Fitting a nanobody to the strand edge of a Rieske domain protein

The exposed edge of a beta strand poses two chemical problems at once. Its backbone amides and carbonyls need hydrogen bond partners in the proper register, while the side chains on either face, some oily and some charged, need suitable neighbors of their own. The target here, a Rieske (2Fe-2S) domain-containing protein, offers such an edge beside a patch of loops, and the binder is a nanobody of 122 residues.

Target sequence: MTSQHQPDDMTKQVQVAPAGELPPGQRKLVFVDGRSIVLFNIDGALHAIDNSCPHNGASLANGRLEGSILQCPAHGLRFDLAKSCEPGSASLCLRRFQLREEEGSLMLLVESSTAP

Starting nanobody: EVQLVESGGGLVQPGRSLTLSCAASGFTVSSYLTGWYRQAPGKQRELVALIGSGGTFYADSVKGRFTISRDNAKNSIYLQMNSLRPEDTALYYCAKSRSPITVDLGDNNLYWGQGTQVTVSS

Folding the sequences together gives this model.
């Protein structure tokens, strides 16, 4: 059996919390490799997004969340966390990261950055 | 044992600059997420800037005007605030996360200083 279907070599896993320490309605801000990532639990579904608003870099961490709609606190722009990023709307897409539970820990998958 | 002591606030005219300082004790600033929050009258407390082992983060409203830095030898963090505006008026808090890379956003388990008032008025 080959291991060629492992996560990308440019992806690393970071332990961000014990499993279960992100219950519904809670949020965490994680700082990894020069970026901030905000974690949400919406009705049992975990989400990880870049904290930087795609319009102007505003922090989304304290944004109002109504259902799956996140409102940026700086300018009031609304983002539907349930929607996928589409090619024609890349300038307005939230950057997303994967979360996975591994051996009692919540792991965040982050691409290794080579940007200066 | 954790202590955070802010200083440098004051009353200034729009367009002026201030530098806030936070002297930390009971922990090593380079080992934790640390930074600045602010709370204006009638508003929720909001994150202003964070500094961690991999870099810095700024709220959009201050990006390009404010600069967070730290001095590991003095175990202190600083906020250089340039081009101040009336909307920057707030009580500014130095804060330390409980965890090295993660901060809870429900106002639990942060260590706070007493705050330093910044008032920008013409």
């Amino acid at each position: 059996m080959t291991s060629q279907h492992q996560p990308d070599d440019m992806t690393k896993q970071v332990q961000v919390a014990p499993a279960g320490e992100l219950p519904p309605g809670q949020r965490k801000l994680v700082f990894v490799d020069g970026r901030s990532i905000v974690l949400f639990n919406i009705d049992g579904a975990l989400h990880a997004i870049d904290n930087s608003c795609p319009h102007n870099g505003a922090s989304l961490a304290n944004g109002r969340l109504e259902g799956s709609i996140l409102q940026c606190p700086a300018h009031g722009l609304r983002f539907d966390l349930a929607k996928s990023c589409e090619p024609g709307s890349a300038s307005l897409c939230l950057r997303r990261f994967q979360l996975r539970e591994e051996e009692g820990s919540l792991m965040l998958l982050v691409e290794s950055s080579t940007a200066p | 044992e954790v202590q955070l002591v802010e200083s440098g606030g004051g009353l200034v005219q729009p367009g002026r600059s201030l530098t806030l300082s936070c002297a930390a004790s009971g922990f090593t600033v380079s080992s934790y997420l640390t930074g600045w929050y602010r709370q204006a009258p009638g508003k929720q407390r909001e994150l202003v800037a964070l500094i961690g082992s991999g870099g810095t983060f700024y709220a959009d409203s201050v990006k390009g005007r404010f600069t967070i830095s730290r001095d590991n030898a003095k175990n202190s963090i600083y906020l250089q605030m340039n081009s101040l505006r009336p909307e920057d008026t707030a009580l500014y808090y130095c804060a330390k996360s409980r965890s090295p890379i993660t901060v809870d956003l429900g106002d639990n388990n942060l260590y706070w200083g007493q705050g330093t008032q910044v008032t920008v008025s013409s």

Numbering runs sequentially along each chain and follows no antibody convention. All structures and binding effects here are model predictions, and experiments might show otherwise.

In the starting model, the binder's CDR3 loop lies along the strand, pairing the backbones of Ile101, Val103 and Leu105 with those of target Phe31, Leu29 and Arg27. Binder Asp104 forms a salt bridge with target Lys28. Each mutant is compared with the baseline, the best design so far, and an edit is carried forward only if it improves on that design.

Phe57Asp, in CDR2, is disfavored by the calculation. The phenylalanine rests against target Ser36 and Ser59, whereas the aspartate mutant cannot be placed on the target with confidence. Trading a broad ring for a small, charged group may remove packing that the starting design relies on.

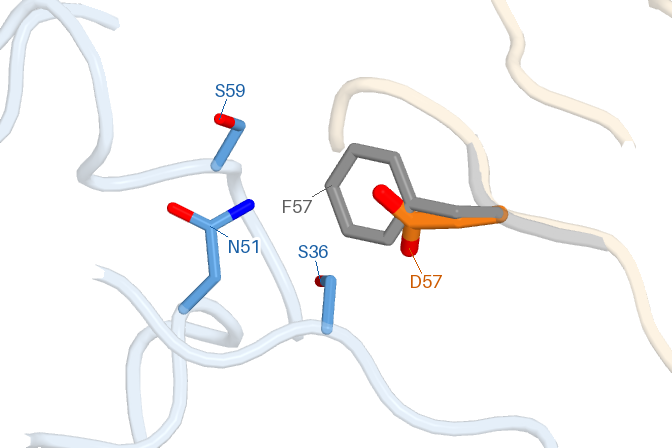
Phe57Asp is laid onto the baseline pose near target Ser36, Asn51 and Ser59, with the old side chain gray, the new one orange and target residues blue. The close-ups each come from a single predicted structure, whose polar contacts are dashed; a bond that most other predictions lack is treated as absent in the text.

Gly106Asp, in CDR3, leaves the score about level. Glycine has no consistent contact, and the aspartate reaches target Gln26, but binder Leu105 loses its packing against target Lys28. The gain and loss may offset each other.

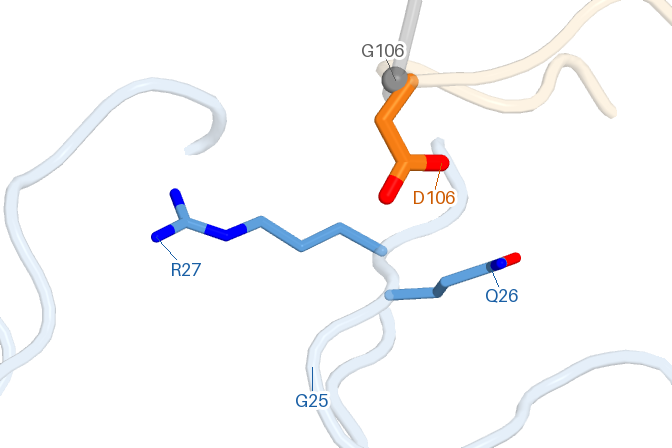
Gly106Asp is shown with target Gly25, Gln26 and Arg27.

Thr102Val, also in CDR3, is expected to leave affinity essentially unchanged. Threonine hydrogen bonds to the backbone of target Val16 and lies against Lys28 and Val30. Valine, similar in shape but lacking the hydroxyl, touches all three without that bond. A new hydrogen bond from binder framework residue Asp60 to the backbone of target Ser59 may compensate.

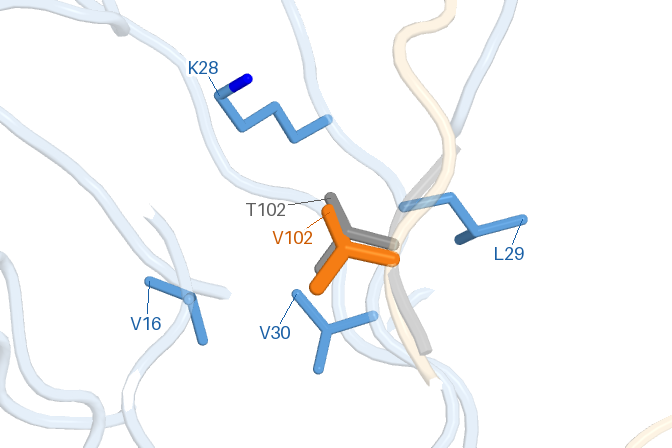
Thr102Val is shown with target Val16, Lys28, Leu29 and Val30.

With Val103Tyr, in the middle of the paired CDR3 segment, the modelled interface deteriorates. Valine both pairs with and leans against target Leu29, while the tyrosine mutant has no reliable docked arrangement. Beta-branched valine suits an extended backbone, and the much longer phenol side chain may fit poorly here.

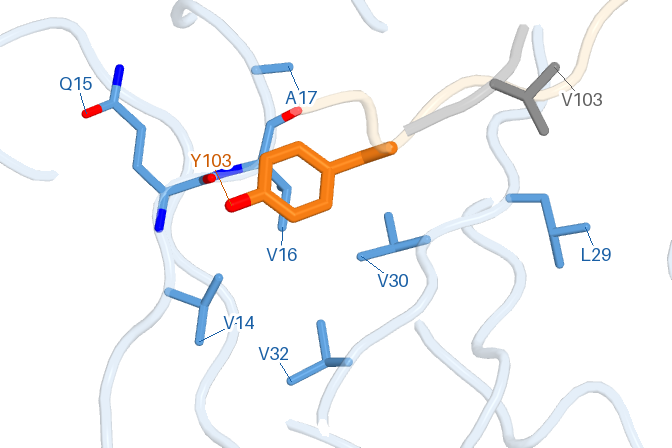
Val103Tyr is laid onto the baseline pose among target residues including Val16, Leu29 and Val30.

The CDR3 mutant Ile101Phe is far inferior by the score. Isoleucine pairs with target Phe31 through its backbone, and after the edit the model finds no convincing complex. Phenylalanine could make the same bond in principle, so its bulk or lack of beta branching probably upsets the pairing indirectly.

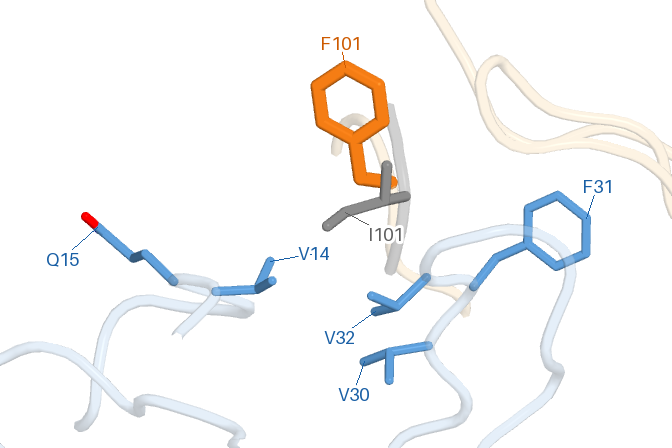
Ile101Phe is shown with target Val14, Gln15, Val30, Phe31 and Val32.

Phe57Asn is expected to reduce affinity. The ring's contacts with target Ser36 and Ser59 give way to an uncertain placement of the whole binder. Asparagine is neutral, which suggests that charge alone does not account for the earlier aspartate result.

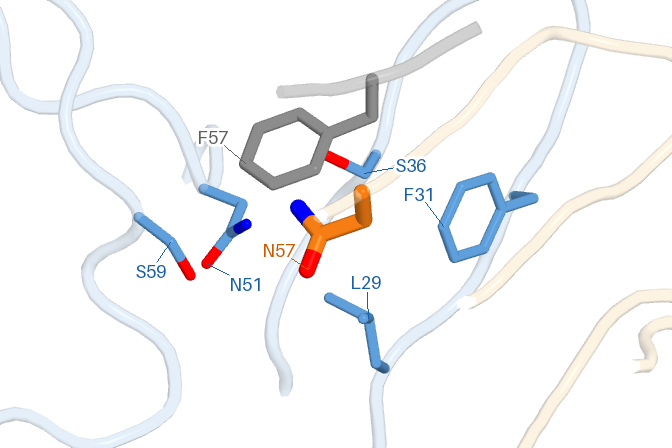
Phe57Asn is shown with target Leu29, Phe31, Ser36, Asn51 and Ser59.

The calculation is indifferent to Leu105Ile in CDR3. Both isomers bond to the backbone of target Arg27 and nestle against Arg27, Lys28, Leu29 and Ala61. This patch apparently accepts either branching pattern in an aliphatic side chain.

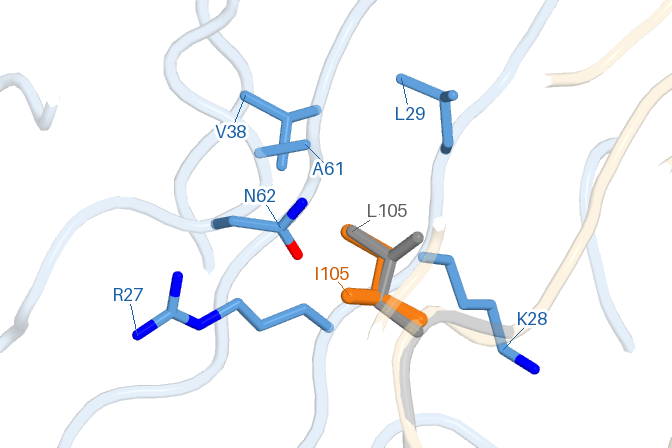
Leu105Ile is shown with target residues including Arg27, Lys28, Leu29 and Ala61.

Leu33Val, in CDR1, is superior by the score and becomes the baseline. Valine touches target Phe31, as leucine does, but the surroundings adjust. Binder Ser53 now meets Phe31 and binder Ile101 meets target Val30, while binder Val103 and Leu105 lose packing against target Leu29 and Lys28, respectively. The shorter side chain may let the loops settle differently around the target's ring.

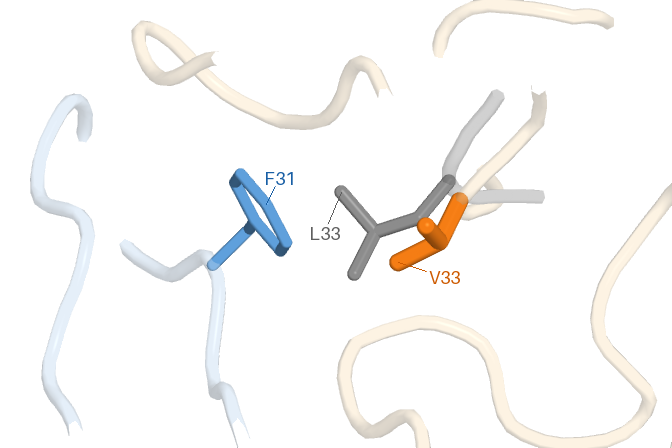
Leu33Val is shown with target Phe31.

On the Val33 baseline, Thr102Val is disfavored. Valine again replaces the hydrogen bond to target Val16 with simple packing and keeps Lys28 and Val30 as neighbors. This time no new bond appears elsewhere, and binder Ser53 parts from target Phe31. The hydroxyl seems to matter when nothing makes up for its loss.

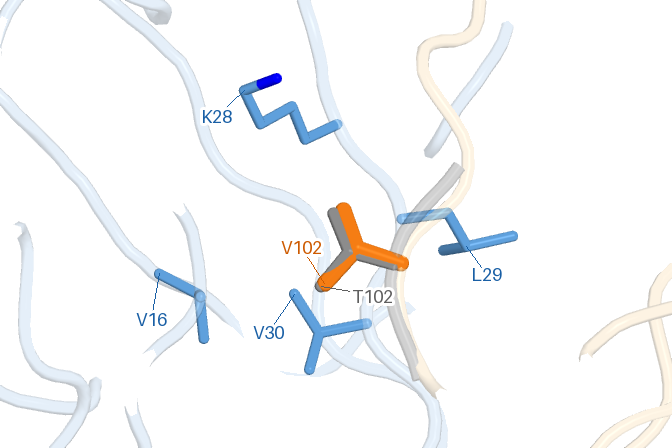
Thr102Val is shown in the Val33 design with target Val16, Lys28, Leu29 and Val30.

Phe57Asp, repeated on this baseline, makes little difference to the score. Here the phenylalanine lies against target Leu29, Ser59 and Ala61. Aspartate keeps the Leu29 contact and hydrogen bonds to Asn51 and Ser59 in the target's loops, while binder Asp60 gains contact with target Ala74 and binder Leu105 regains target Lys28. These gains plausibly repay the loss of the ring, so an edit's cost can depend on the design that receives it.

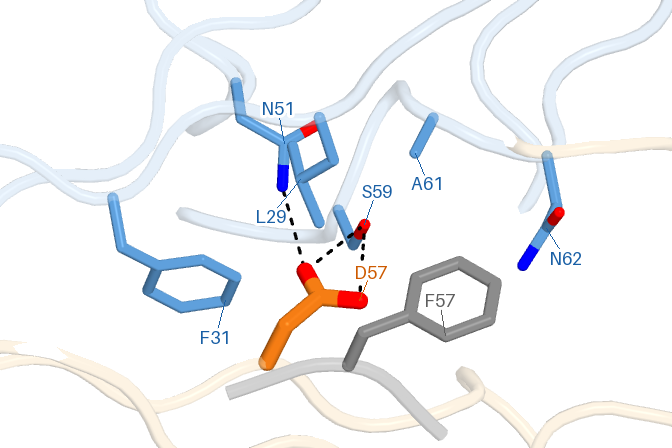
Phe57Asp is shown with target residues including Leu29, Asn51, Ser59 and Ala61.

With Gly52Ile in CDR2, the modelled interface neither improves nor deteriorates appreciably. Glycine only grazes target Phe31, and isoleucine makes fuller contact. Binder Asp60 also engages target Ala58 and the Ser59 backbone, and binder Arg98 reaches target Glu21. However, binder Ser53 and Ile101 lose their packing against target Phe31 and Val30, so the added bulk seems mainly to redistribute contacts.

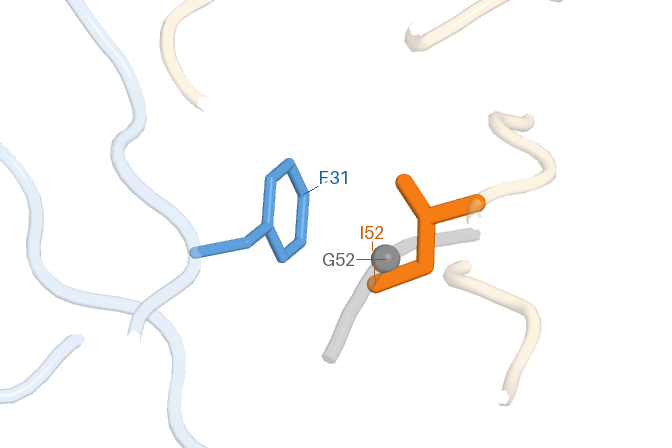
Gly52Ile is shown with target Phe31.

Thr102Phe is expected to reduce affinity sharply. Threonine sits among target Val16, Lys28 and Val30, and the phenylalanine mutant yields no trustworthy pose. The ring cannot supply the hydroxyl's hydrogen bond and is probably too large for this niche between target strands.

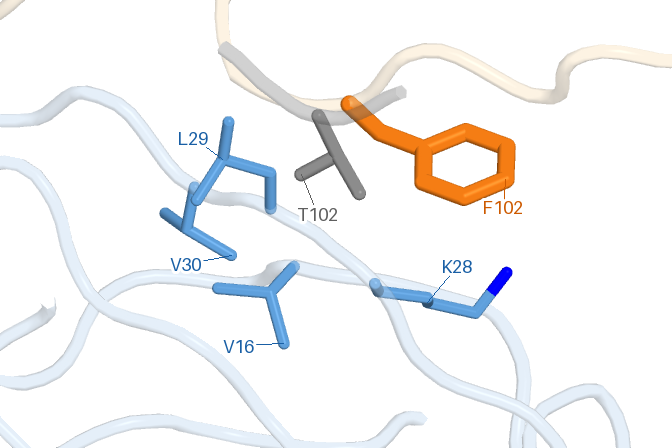
Thr102Phe is laid onto the baseline pose beside target Val16, Lys28, Leu29 and Val30.

Leu105His is inferior by the score. Histidine retains the backbone bond to target Arg27 and the packing against Arg27 and Ala61, and it adds a hydrogen bond to Asn62, but it loses Leu29. A polar bond must compete with water, and it may be worth less here than the hydrophobic contact it replaces.

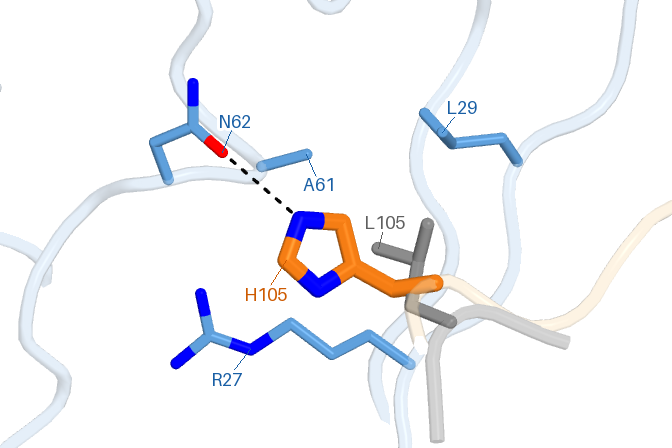
Leu105His is shown with target Arg27, Leu29, Ala61 and Asn62.

Val33Asp is strongly disfavored by the calculation. Valine lies against target Phe31, whereas with aspartate the model cannot settle on a binding mode. Pressing a carboxylate against that ring would likely strip away its water without offering a polar partner.

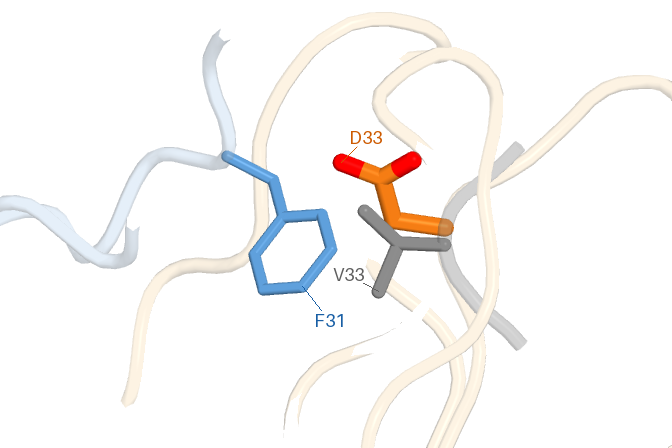
Val33Asp is shown with target Phe31.

Val103Asp makes the modelled interface deteriorate. The binder shifts, and the backbone at position 103 pairs with target Arg27 instead of Leu29. Binder Phe57 leaves target Leu29 and gains Ser36 and Ser52, and binder Leu47 meets target Ser59, while binder Ser53 and Ile101 lose their packing against target Phe31 and Val30. Aspartate is a poor strand former, and together with the tyrosine result this suggests that a compact nonpolar residue holds the register best.

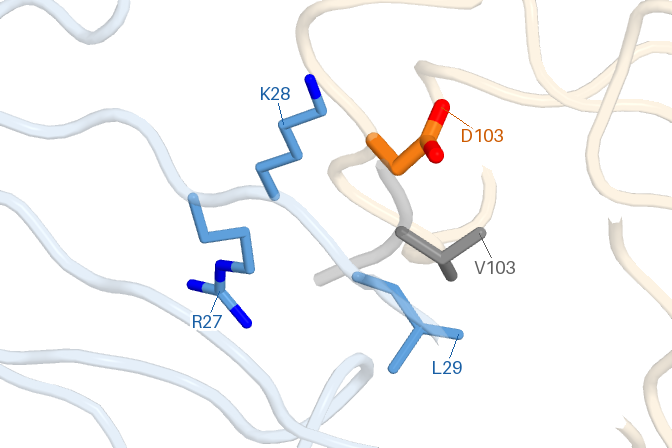
Val103Asp is shown near target Arg27, Lys28 and Leu29, with the old binder laid onto the new pose.

Val33Phe is expected to enhance affinity and is carried forward. Both residues contact target Phe31, but phenylalanine offers it a broad aromatic surface. Binder Arg98 also gains packing and a salt bridge with Glu21 on a target helix, although it comes near the like charge of target Lys28. Binder Ser53 and Ile101 give up their packing against target Phe31 and Val30. Ring contact and the salt bridge may both contribute. Size alone cannot explain this position, since a smaller and a larger residue each surpass leucine.

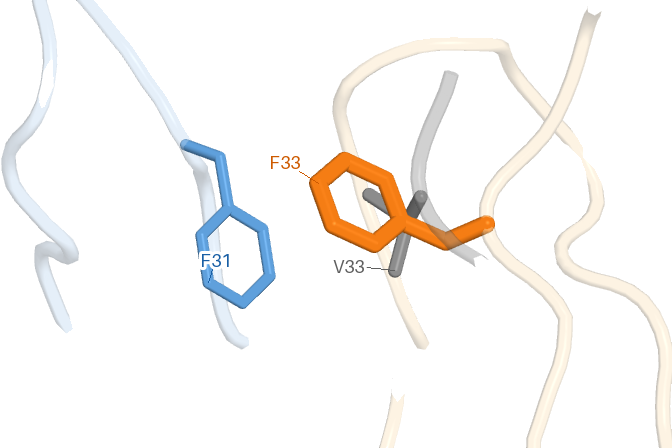
Val33Phe is shown with target Phe31.

On the Phe33 baseline, Thr102Leu is far inferior by the score. Leucine keeps only the contact with target Lys28, losing Val30 and the hydrogen bond to Val16. The backbone bond between binder Leu105 and target Arg27 also disappears, as though an oversized side chain were prying the paired strands apart.

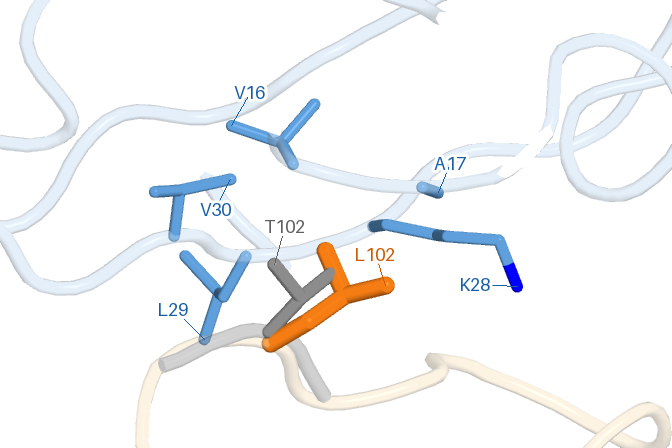
Thr102Leu is shown with target Val16, Ala17, Lys28, Leu29 and Val30.

The best design overall differs from the start only by Leu33Phe, reached by way of valine. It is far superior to the start by the score, and its interface is predicted with moderate confidence.

Final nanobody: EVQLVESGGGLVQPGRSLTLSCAASGFTVSSYFTGWYRQAPGKQRELVALIGSGGTFYADSVKGRFTISRDNAKNSIYLQMNSLRPEDTALYYCAKSRSPITVDLGDNNLYWGQGTQVTVSS

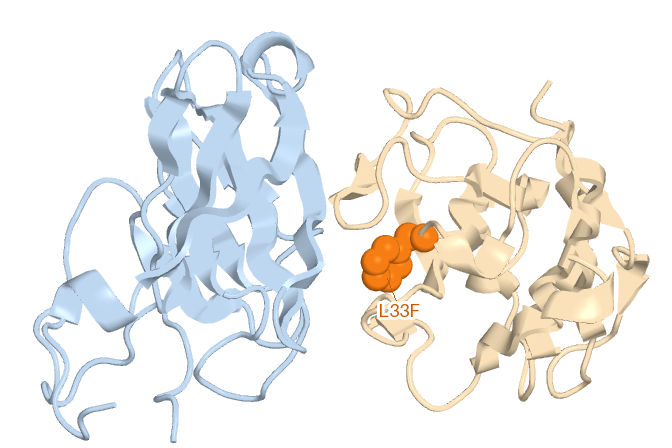
The whole final complex is shown with the target pale blue, the binder pale orange and the Leu33Phe side chain as orange spheres.

For this target, the predictions favor a binder whose CDR3 pairs with the strand from target Arg27 to Phe31. That segment does well with beta-branched Ile101 and Val103, a small Thr102 able to hydrogen bond to the target's Val16 backbone, and leucine or isoleucine at 105. Target Phe31 calls for a hydrophobic partner at binder position 33, with phenylalanine the best of those tried, and in the final model binder Leu50, Phe57 and Val103 also gather around that ring. Phenylalanine is the dependable choice at 57, although aspartate matches it in one background. Salt bridges from binder Asp104 to target Lys28 and from binder Arg98 to target Glu21 accompany this core, but no edit tests them directly. The predictions argue against aromatic bulk at 101 through 103, leucine or loss of the hydroxyl at 102, aspartate at 33 or 103, and histidine at 105.